Target, a Nif11 domain-containing protein from a Bdellovibrionales bacterium: MESQSQEQNLSPSPFAVQDFYSELATRVSGYNAKLILDMALIEVGFDFTEVSAEEKKLNCDEAKNLCLELIKQGGPAFQVGKNLYHQIQ

Starting nanobody, numbered sequentially along its chain: QVQLQESGGGLVQAGGSLRLSCAASGRTDSIKSMGWFRQAPGKEREFVAAIRWSGDRTNYADSVKGRFTISRDNAKNTVYLQMNSLKPEDTAVYYCAALARTYDGSYEPYWGQGTQVTVSS

Predicted starting complex, target first:
Amino acid sequence: MESQSQEQNLSPSPFAVQDFYSELATRVSGYNAKLILDMALIEVGFDFTEVSAEEKKLNCDEAKNLCLELIKQGGPAFQVGKNLYHQIQ
Amino acid sequence: QVQLQESGGGLVQAGGSLRLSCAASGRTDSIKSMGWFRQAPGKEREFVAAIRWSGDRTNYADSVKGRFTISRDNAKNTVYLQMNSLKPEDTAVYYCAALARTYDGSYEPYWGQGTQVTVSS
Repeated sequence: MESQSQEQNLSPSPFAVQDFYSELATRVSGYNAKLILDMALIEVGFDFTEVSAEEKKLNCDEAKNLCLELIKQGGPAFQVGKNLYHQIQ
Repeated sequence: QVQLQESGGGLVQAGGSLRLSCAASGRTDSIKSMGWFRQAPGKEREFVAAIRWSGDRTNYADSVKGRFTISRDNAKNTVYLQMNSLKPEDTAVYYCAALARTYDGSYEPYWGQGTQVTVSS
């Protein structure tokens, strides 16, 4: 059953939400990084703000979906999404 | 380019209510989402509430859930933050924020100037 990618991958990824913030903040101001990240989390339907968001560990599907949203945004977010996506597998 | 203008801040007693407004102008058809962040003295700016520009999804920080409501008036390019049951810990500068598409198709953040909310006990 090493089969289709339609199964969810709930395995831990190497990333917490804080790691995405840190990568964005190397490219834009901390305030802009927070805005970009929080809006991307909302767009993918992930409600990290109801738990300790910065320490929230992401499973692989969550991390991939967040990366894909950042890639769609373009600009500095594109580079963060692209770079971190490659590290999930 | 998008410009954001907040209004509605002020001094209010604990348990009271305020309504913040944020009017967007400029290339408002480029807006993907808008929201509110706040920054208390000595603390980092934190998420409060957001709404997708389509108006079909909202999200709130845990600390304000059930007390604050974000809404949008499509005809006026304005979002509102209705703040009820206010507590002293809600004291902060409240910033309107937007994520909007630039000419080259990428999205960039935009911030308002901020409006002070002070909740006295």

The site is largely helical. The target's Leu35, Ile36, Met39 and Ile42 offer hydrophobic surface, bordered by Tyr31, Asn32, Gln73 and acidic residues including Asp38, Glu43 and Glu69. The nanobody meets it with framework residues and all three CDR loops. Every structure and outcome here is computed, and nothing is measured. Each variant makes replacements in the binder and is compared with the incumbent, the best design so far.

Problem: What does glutamine in place of Pro109, in CDR3, do?

Solution: Predicted affinity is far lower. Proline rests against the target's Asn32, Leu35 and Ile36, whereas the variant cannot be placed reliably. The rigid ring may hold the loop in shape.

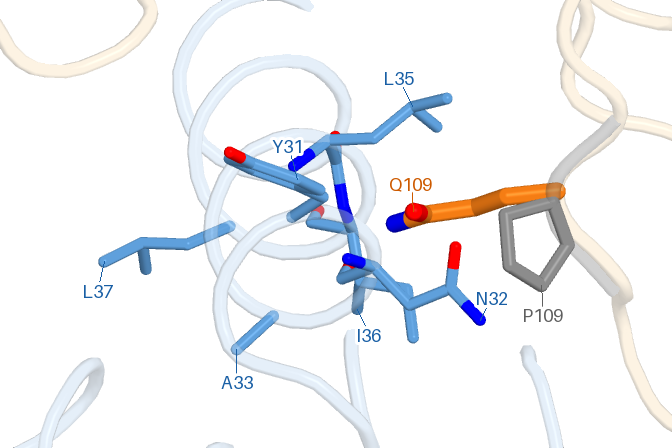
Glutamine in place of Pro109, overlaid on the earlier pose near target Asn32, Leu35 and Ile36, with the old side chain gray, the new orange and the target blue. These views use one predicted model apiece and draw its polar contacts as dashes; some don't hold up in repeat predictions, and the text doesn't count them.

Problem: How does CDR2 take valine in place of both Ala50 and Asn59?

Solution: The pair is computed to be unfavorable. Val50 adds target Ile42 to alanine's contact with Met39, and Val59 touches Ile42 as asparagine does. Extra hydrophobic contact is not enough, and neither replacement can be singled out.

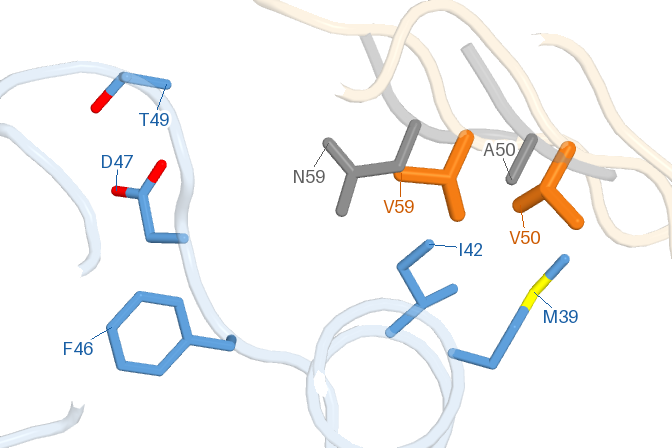
Valine in place of Ala50 and Asn59, near target Met39 and Ile42.

Problem: What follows from threonine in place of Ala98, in CDR3?

Solution: Predicted affinity is higher, making this the incumbent. Either residue only grazes target Leu35. Elsewhere, binder Arg57 gains contact with target Ile42, and Leu99 takes over from Pro109 against target Ile36, suggesting an indirect effect on how the loops sit.

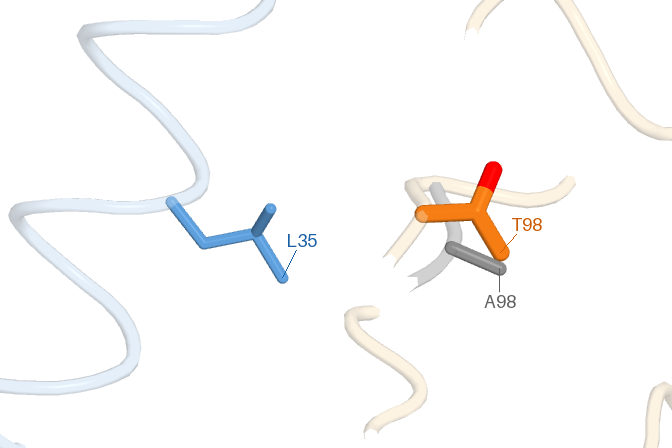
Threonine in place of Ala98, beside target Leu35.

Problem: What about proline in place of Ala97 with serine in place of Tyr107, both in CDR3?

Solution: Together they are computed to be strongly unfavorable. Both positions keep their target partners, Leu35 and Gln73 respectively. In CDR2, however, Arg52 loses its salt bridge to target Glu43, and Arg57 leaves Ile42 as Ala50 reaches it.

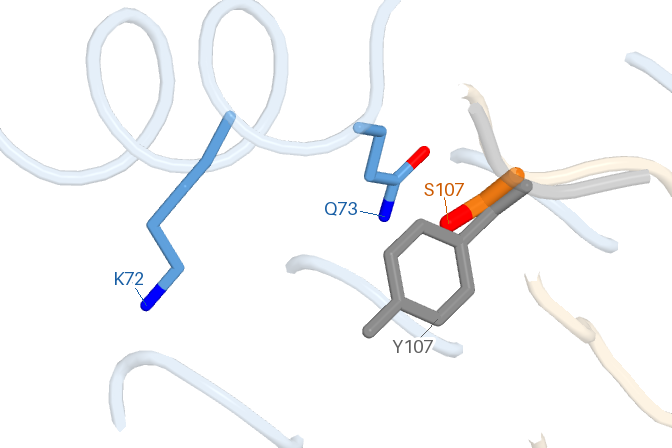
Serine in place of Tyr107, near target Lys72 and Gln73.

Problem: And serine in place of Tyr107 alone?

Solution: Predicted affinity is about unchanged, so tyrosine stays. Serine preserves both the packing and the backbone-to-backbone hydrogen bond with target Gln73, so the aromatic ring seems dispensable. This implicates Pro97 in the previous loss, perhaps through backbone strain.

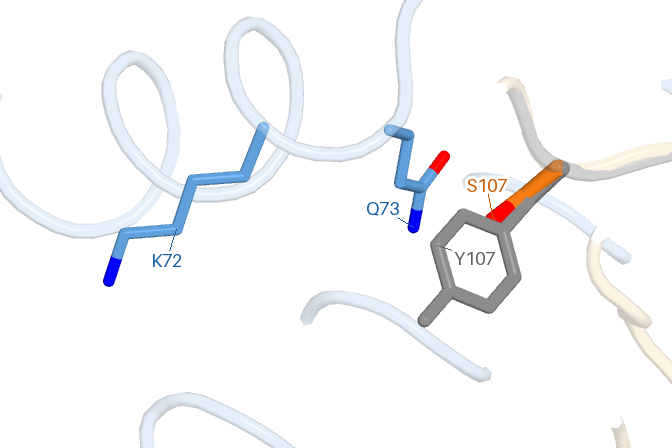
Serine in place of Tyr107 on its own, beside target Lys72 and Gln73.

Problem: How does aspartate in place of Gly35, in CDR1, fare with methionine in place of Gly105, in CDR3?

Solution: Predicted affinity is lower. The glycines only brush target Met39 and Gln73, respectively. Asp35 meets target Leu35 but sits near the like charge of Asp38, while Met105 finds no lasting partner. Binder Lys32 also loses target Glu43 and Glu69. Repulsion is plausible, though either replacement could be responsible.

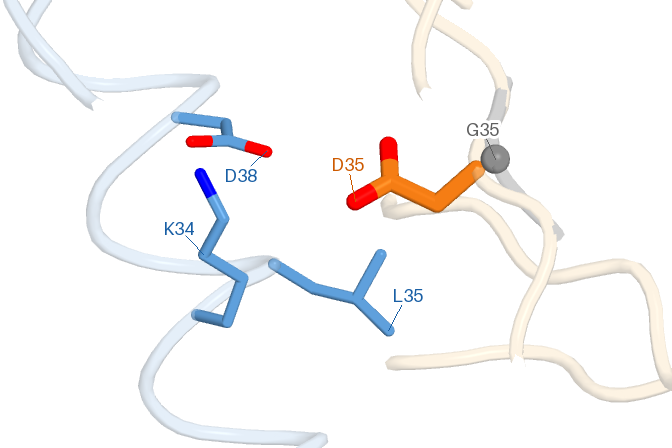
Aspartate in place of Gly35, with the old binder overlaid on the new pose, near target Lys34, Leu35 and Asp38.

Problem: What happens with glycine in place of Ser106, in CDR3?

Solution: The replacement is computed to be unfavorable. Serine lies against target Gly74, while glycine merely skims Gln73, Gly74 and Gly75. Lost packing and a looser loop may outweigh a hydrogen bond gained between binder Gln39 and target Tyr31.

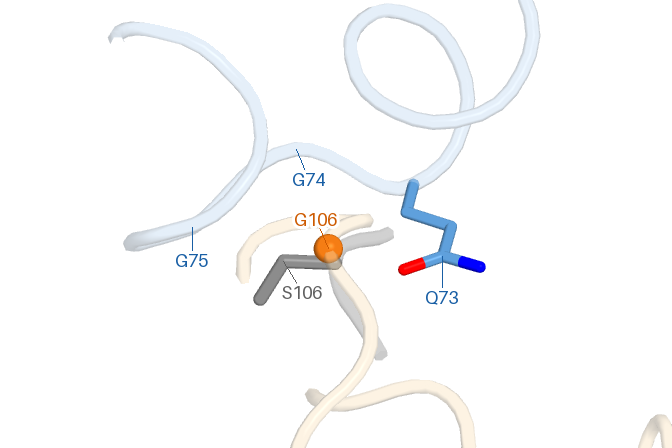
Glycine in place of Ser106, near target Gln73, Gly74 and Gly75.

Problem: How does valine in place of Leu99, in CDR3, compare?

Solution: Predicted affinity is higher, and valine joins Thr98 in the incumbent. Leucine touches target Leu35, Ile36 and Met39, and valine keeps the latter two. That hydrophobic patch suits both side chains, and the contacts do not explain the gain.

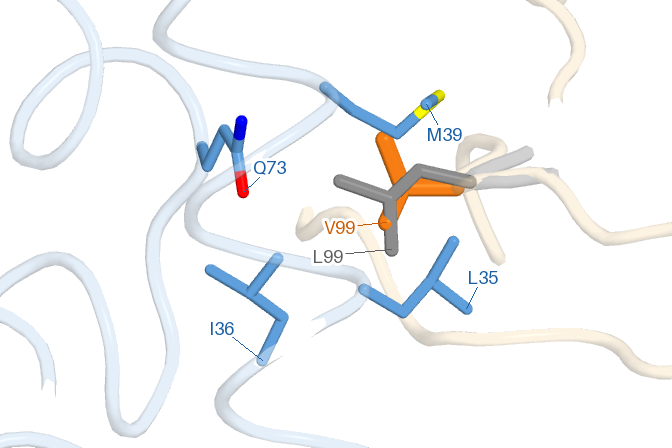
Valine in place of Leu99, near target Leu35, Ile36 and Met39.

Problem: What does serine in place of Pro109 bring?

Solution: Predicted affinity is much lower. Proline now rests only on target Asn32, yet without it no dependable pose emerges. A small polar residue evidently serves no better than a longer one.

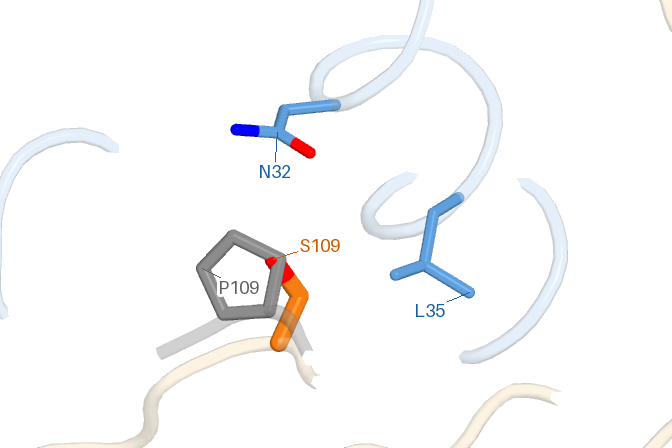
Serine in place of Pro109, near target Asn32 and Leu35.

Problem: What is the effect of threonine in place of Val99?

Solution: It is computed to be roughly neutral, and valine remains. Threonine has a similar branched shape and still touches target Ile36 and Met39, so a hydroxyl appears tolerable here.

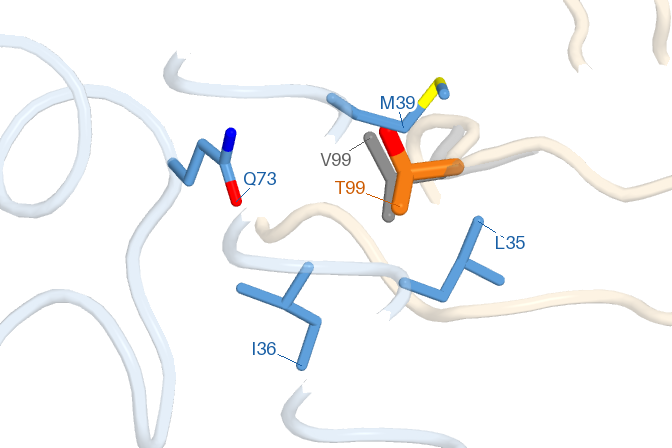
Threonine in place of Val99, near target Ile36 and Met39.

Problem: What about isoleucine in place of Pro109?

Solution: This is computed to be highly unfavorable. The pose that sets proline against target Asn32 gives way to an uncertain placement. Since a hydrophobic substitute fares like the polar ones, proline's backbone constraint probably matters.

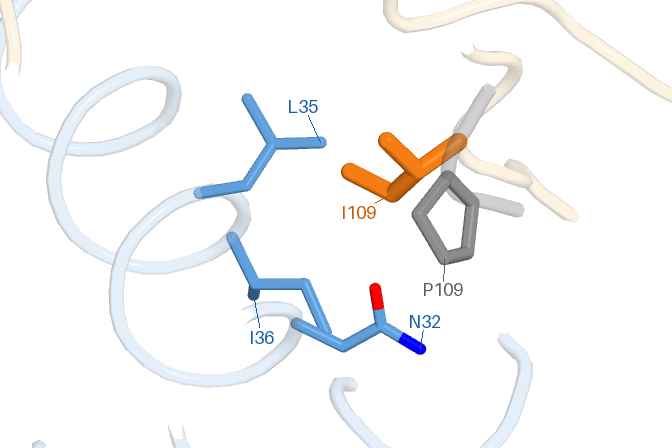
Isoleucine in place of Pro109, near target Asn32, Leu35 and Ile36.

Problem: What comes of valine in place of Ser33, in CDR1?

Solution: Predicted affinity is far lower. Valine presses on target Met39, Ile42 and Glu43, which serine hardly reaches. Meanwhile binder Arg57 loses its packing on Ile42 and its hydrogen bonds to the backbone of Ile42 and Glu43. The added bulk may displace these more useful contacts.

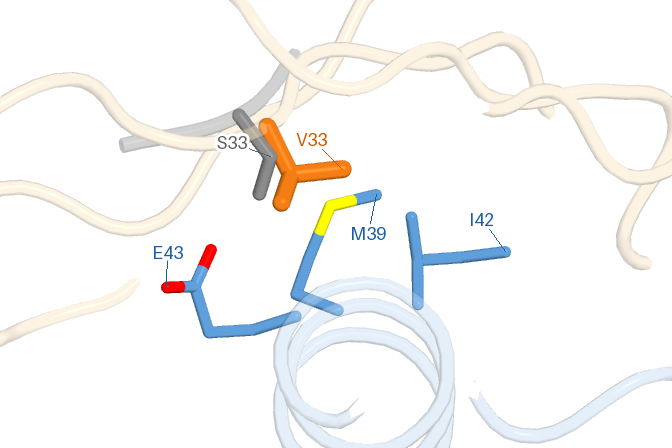
Valine in place of Ser33, near target Met39, Ile42 and Glu43.

Problem: How does proline in place of Tyr107 fare?

Solution: It is computed to be strongly unfavorable. The backbone hydrogen bond to target Gln73 disappears, and binder Ser106 leaves target Gly74. New contacts from binder Arg101 to Gln73 do not compensate. Unlike serine, proline lacks a backbone NH and restricts the loop, which likely breaks the pairing.

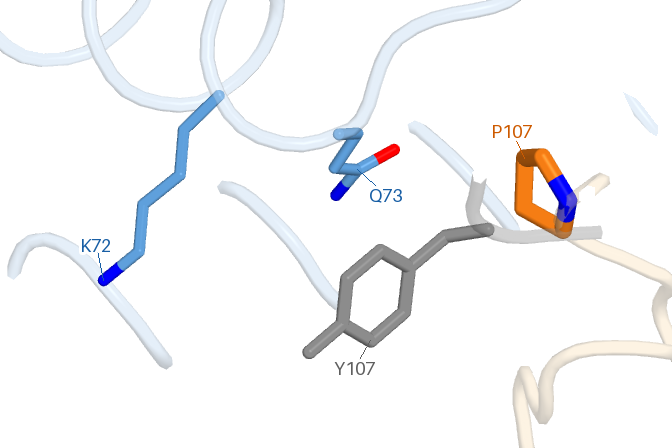
Proline in place of Tyr107, near target Lys72 and Gln73.

Problem: What does tyrosine in place of Arg52, in CDR2, do?

Solution: Predicted affinity is much lower. Arginine lies against target Ile42, but with tyrosine the complex has no trustworthy pose. A flexible, positive side chain may suit this spot near target Glu43 better than a stiff ring.

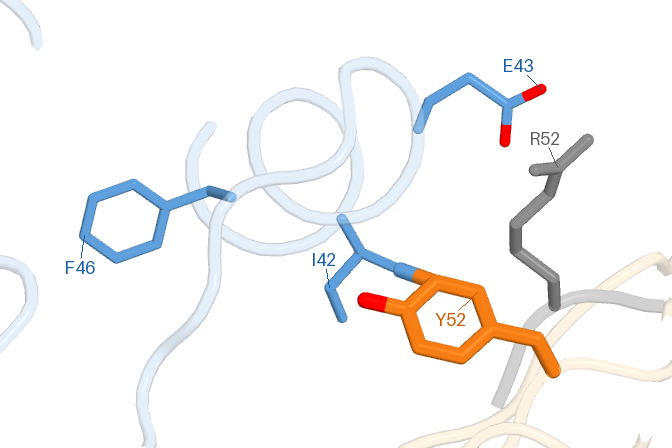
Tyrosine in place of Arg52, near target Ile42, Glu43 and Phe46.

Problem: What happens with tyrosine in place of Gly35?

Solution: The replacement is computed to be very unfavorable. Where glycine grazes target Met39, tyrosine meets Leu35 and Asp38, and the binder shifts. Despite some new contacts, binder Lys32 loses its salt bridge to target Glu69 and Arg57 its hydrogen bond to Ile42. There seems to be little room here.

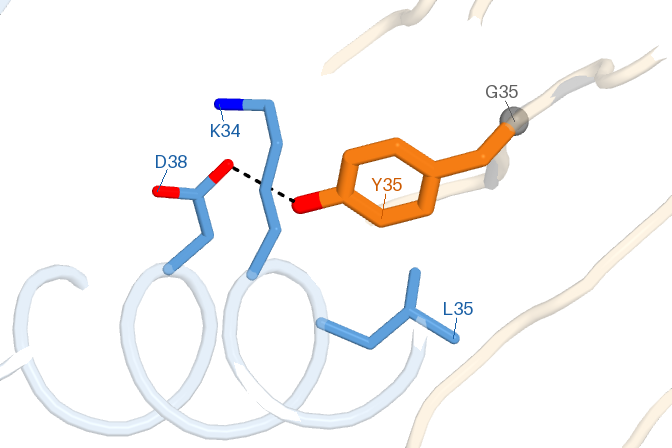
Tyrosine in place of Gly35, with the old binder overlaid on the new pose, near target Lys34, Leu35 and Asp38.

Problem: How does arginine in place of Lys32, in CDR1, combine with aspartate in place of Ser106?

Solution: The pair is computed to be favorable, and both enter the incumbent. Arginine keeps lysine's salt bridge to target Glu69 and adds one to Glu43, despite the like charge of target Lys72 nearby. Aspartate, like serine, rests on target Gly74. The extra bridge may help, but neither replacement is tested alone.

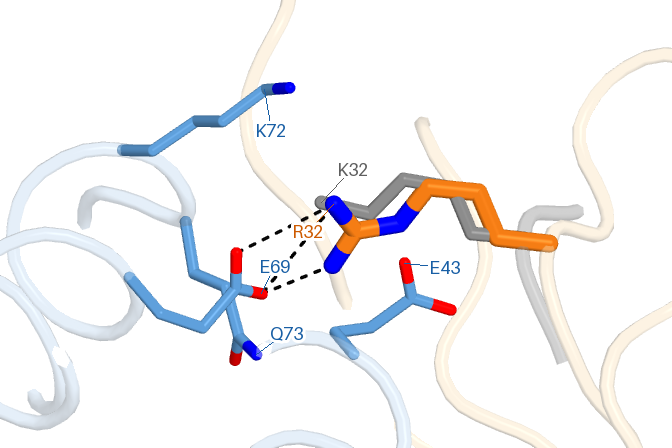
Arginine in place of Lys32, near target Glu43, Glu69 and Lys72.

Problem: What follows from methionine in place of Val99?

Solution: Predicted affinity barely moves, and valine is kept. Both touch target Leu35, Ile36 and Met39 in this setting, and a new hydrogen bond from binder Asp106 to the backbone of target Gly75 brings no clear benefit. Size alone does not seem to govern this position.

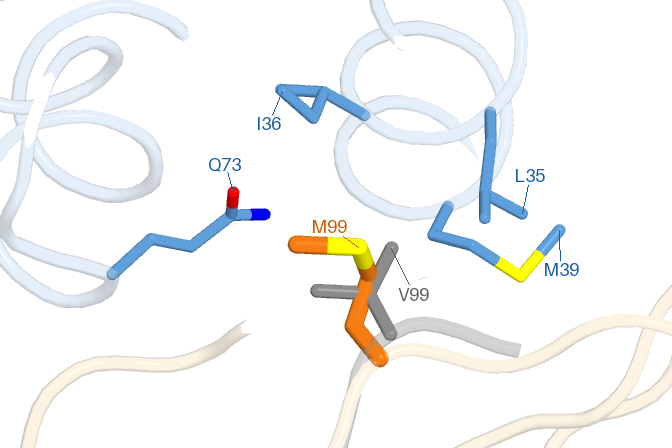
Methionine in place of Val99, near target Leu35, Ile36 and Met39.

The best design carries Arg32, Thr98, Val99 and Asp106, with a confidently modelled interface and far higher predicted affinity than the start: QVQLQESGGGLVQAGGSLRLSCAASGRTDSIRSMGWFRQAPGKEREFVAAIRWSGDRTNYADSVKGRFTISRDNAKNTVYLQMNSLKPEDTAVYYCATVARTYDGDYEPYWGQGTQVTVSS

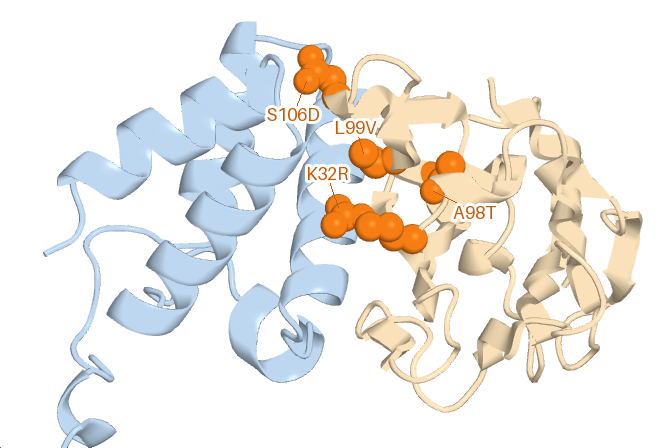
The whole final complex, target pale blue and binder pale orange, with side chains that differ from the start as orange spheres.

The predictions favor covering the target's Leu35, Ile36 and Met39 with the binder's Phe37, Ala97 and Val99, while Trp111 meets target Tyr31 and Asn32. Threonine or methionine also serves at binder position 99, and threonine is preferred to alanine at 98. Around this core, they favor positive side chains: binder Arg32 toward target Glu43 and Glu69, Lys65 toward Asp47, and Arg52 and Arg57 along Ile42. In CDR3, they favor proline at 109, serine or aspartate at 106, and a residue at 107 whose backbone can pair with target Gln73.

The predictions argue against added bulk at binder positions 33 and 35, tyrosine at 52, glycine at 106, and proline at 107 or, probably, 97. New packing tends to be a poor trade when it costs existing hydrogen bonds and salt bridges.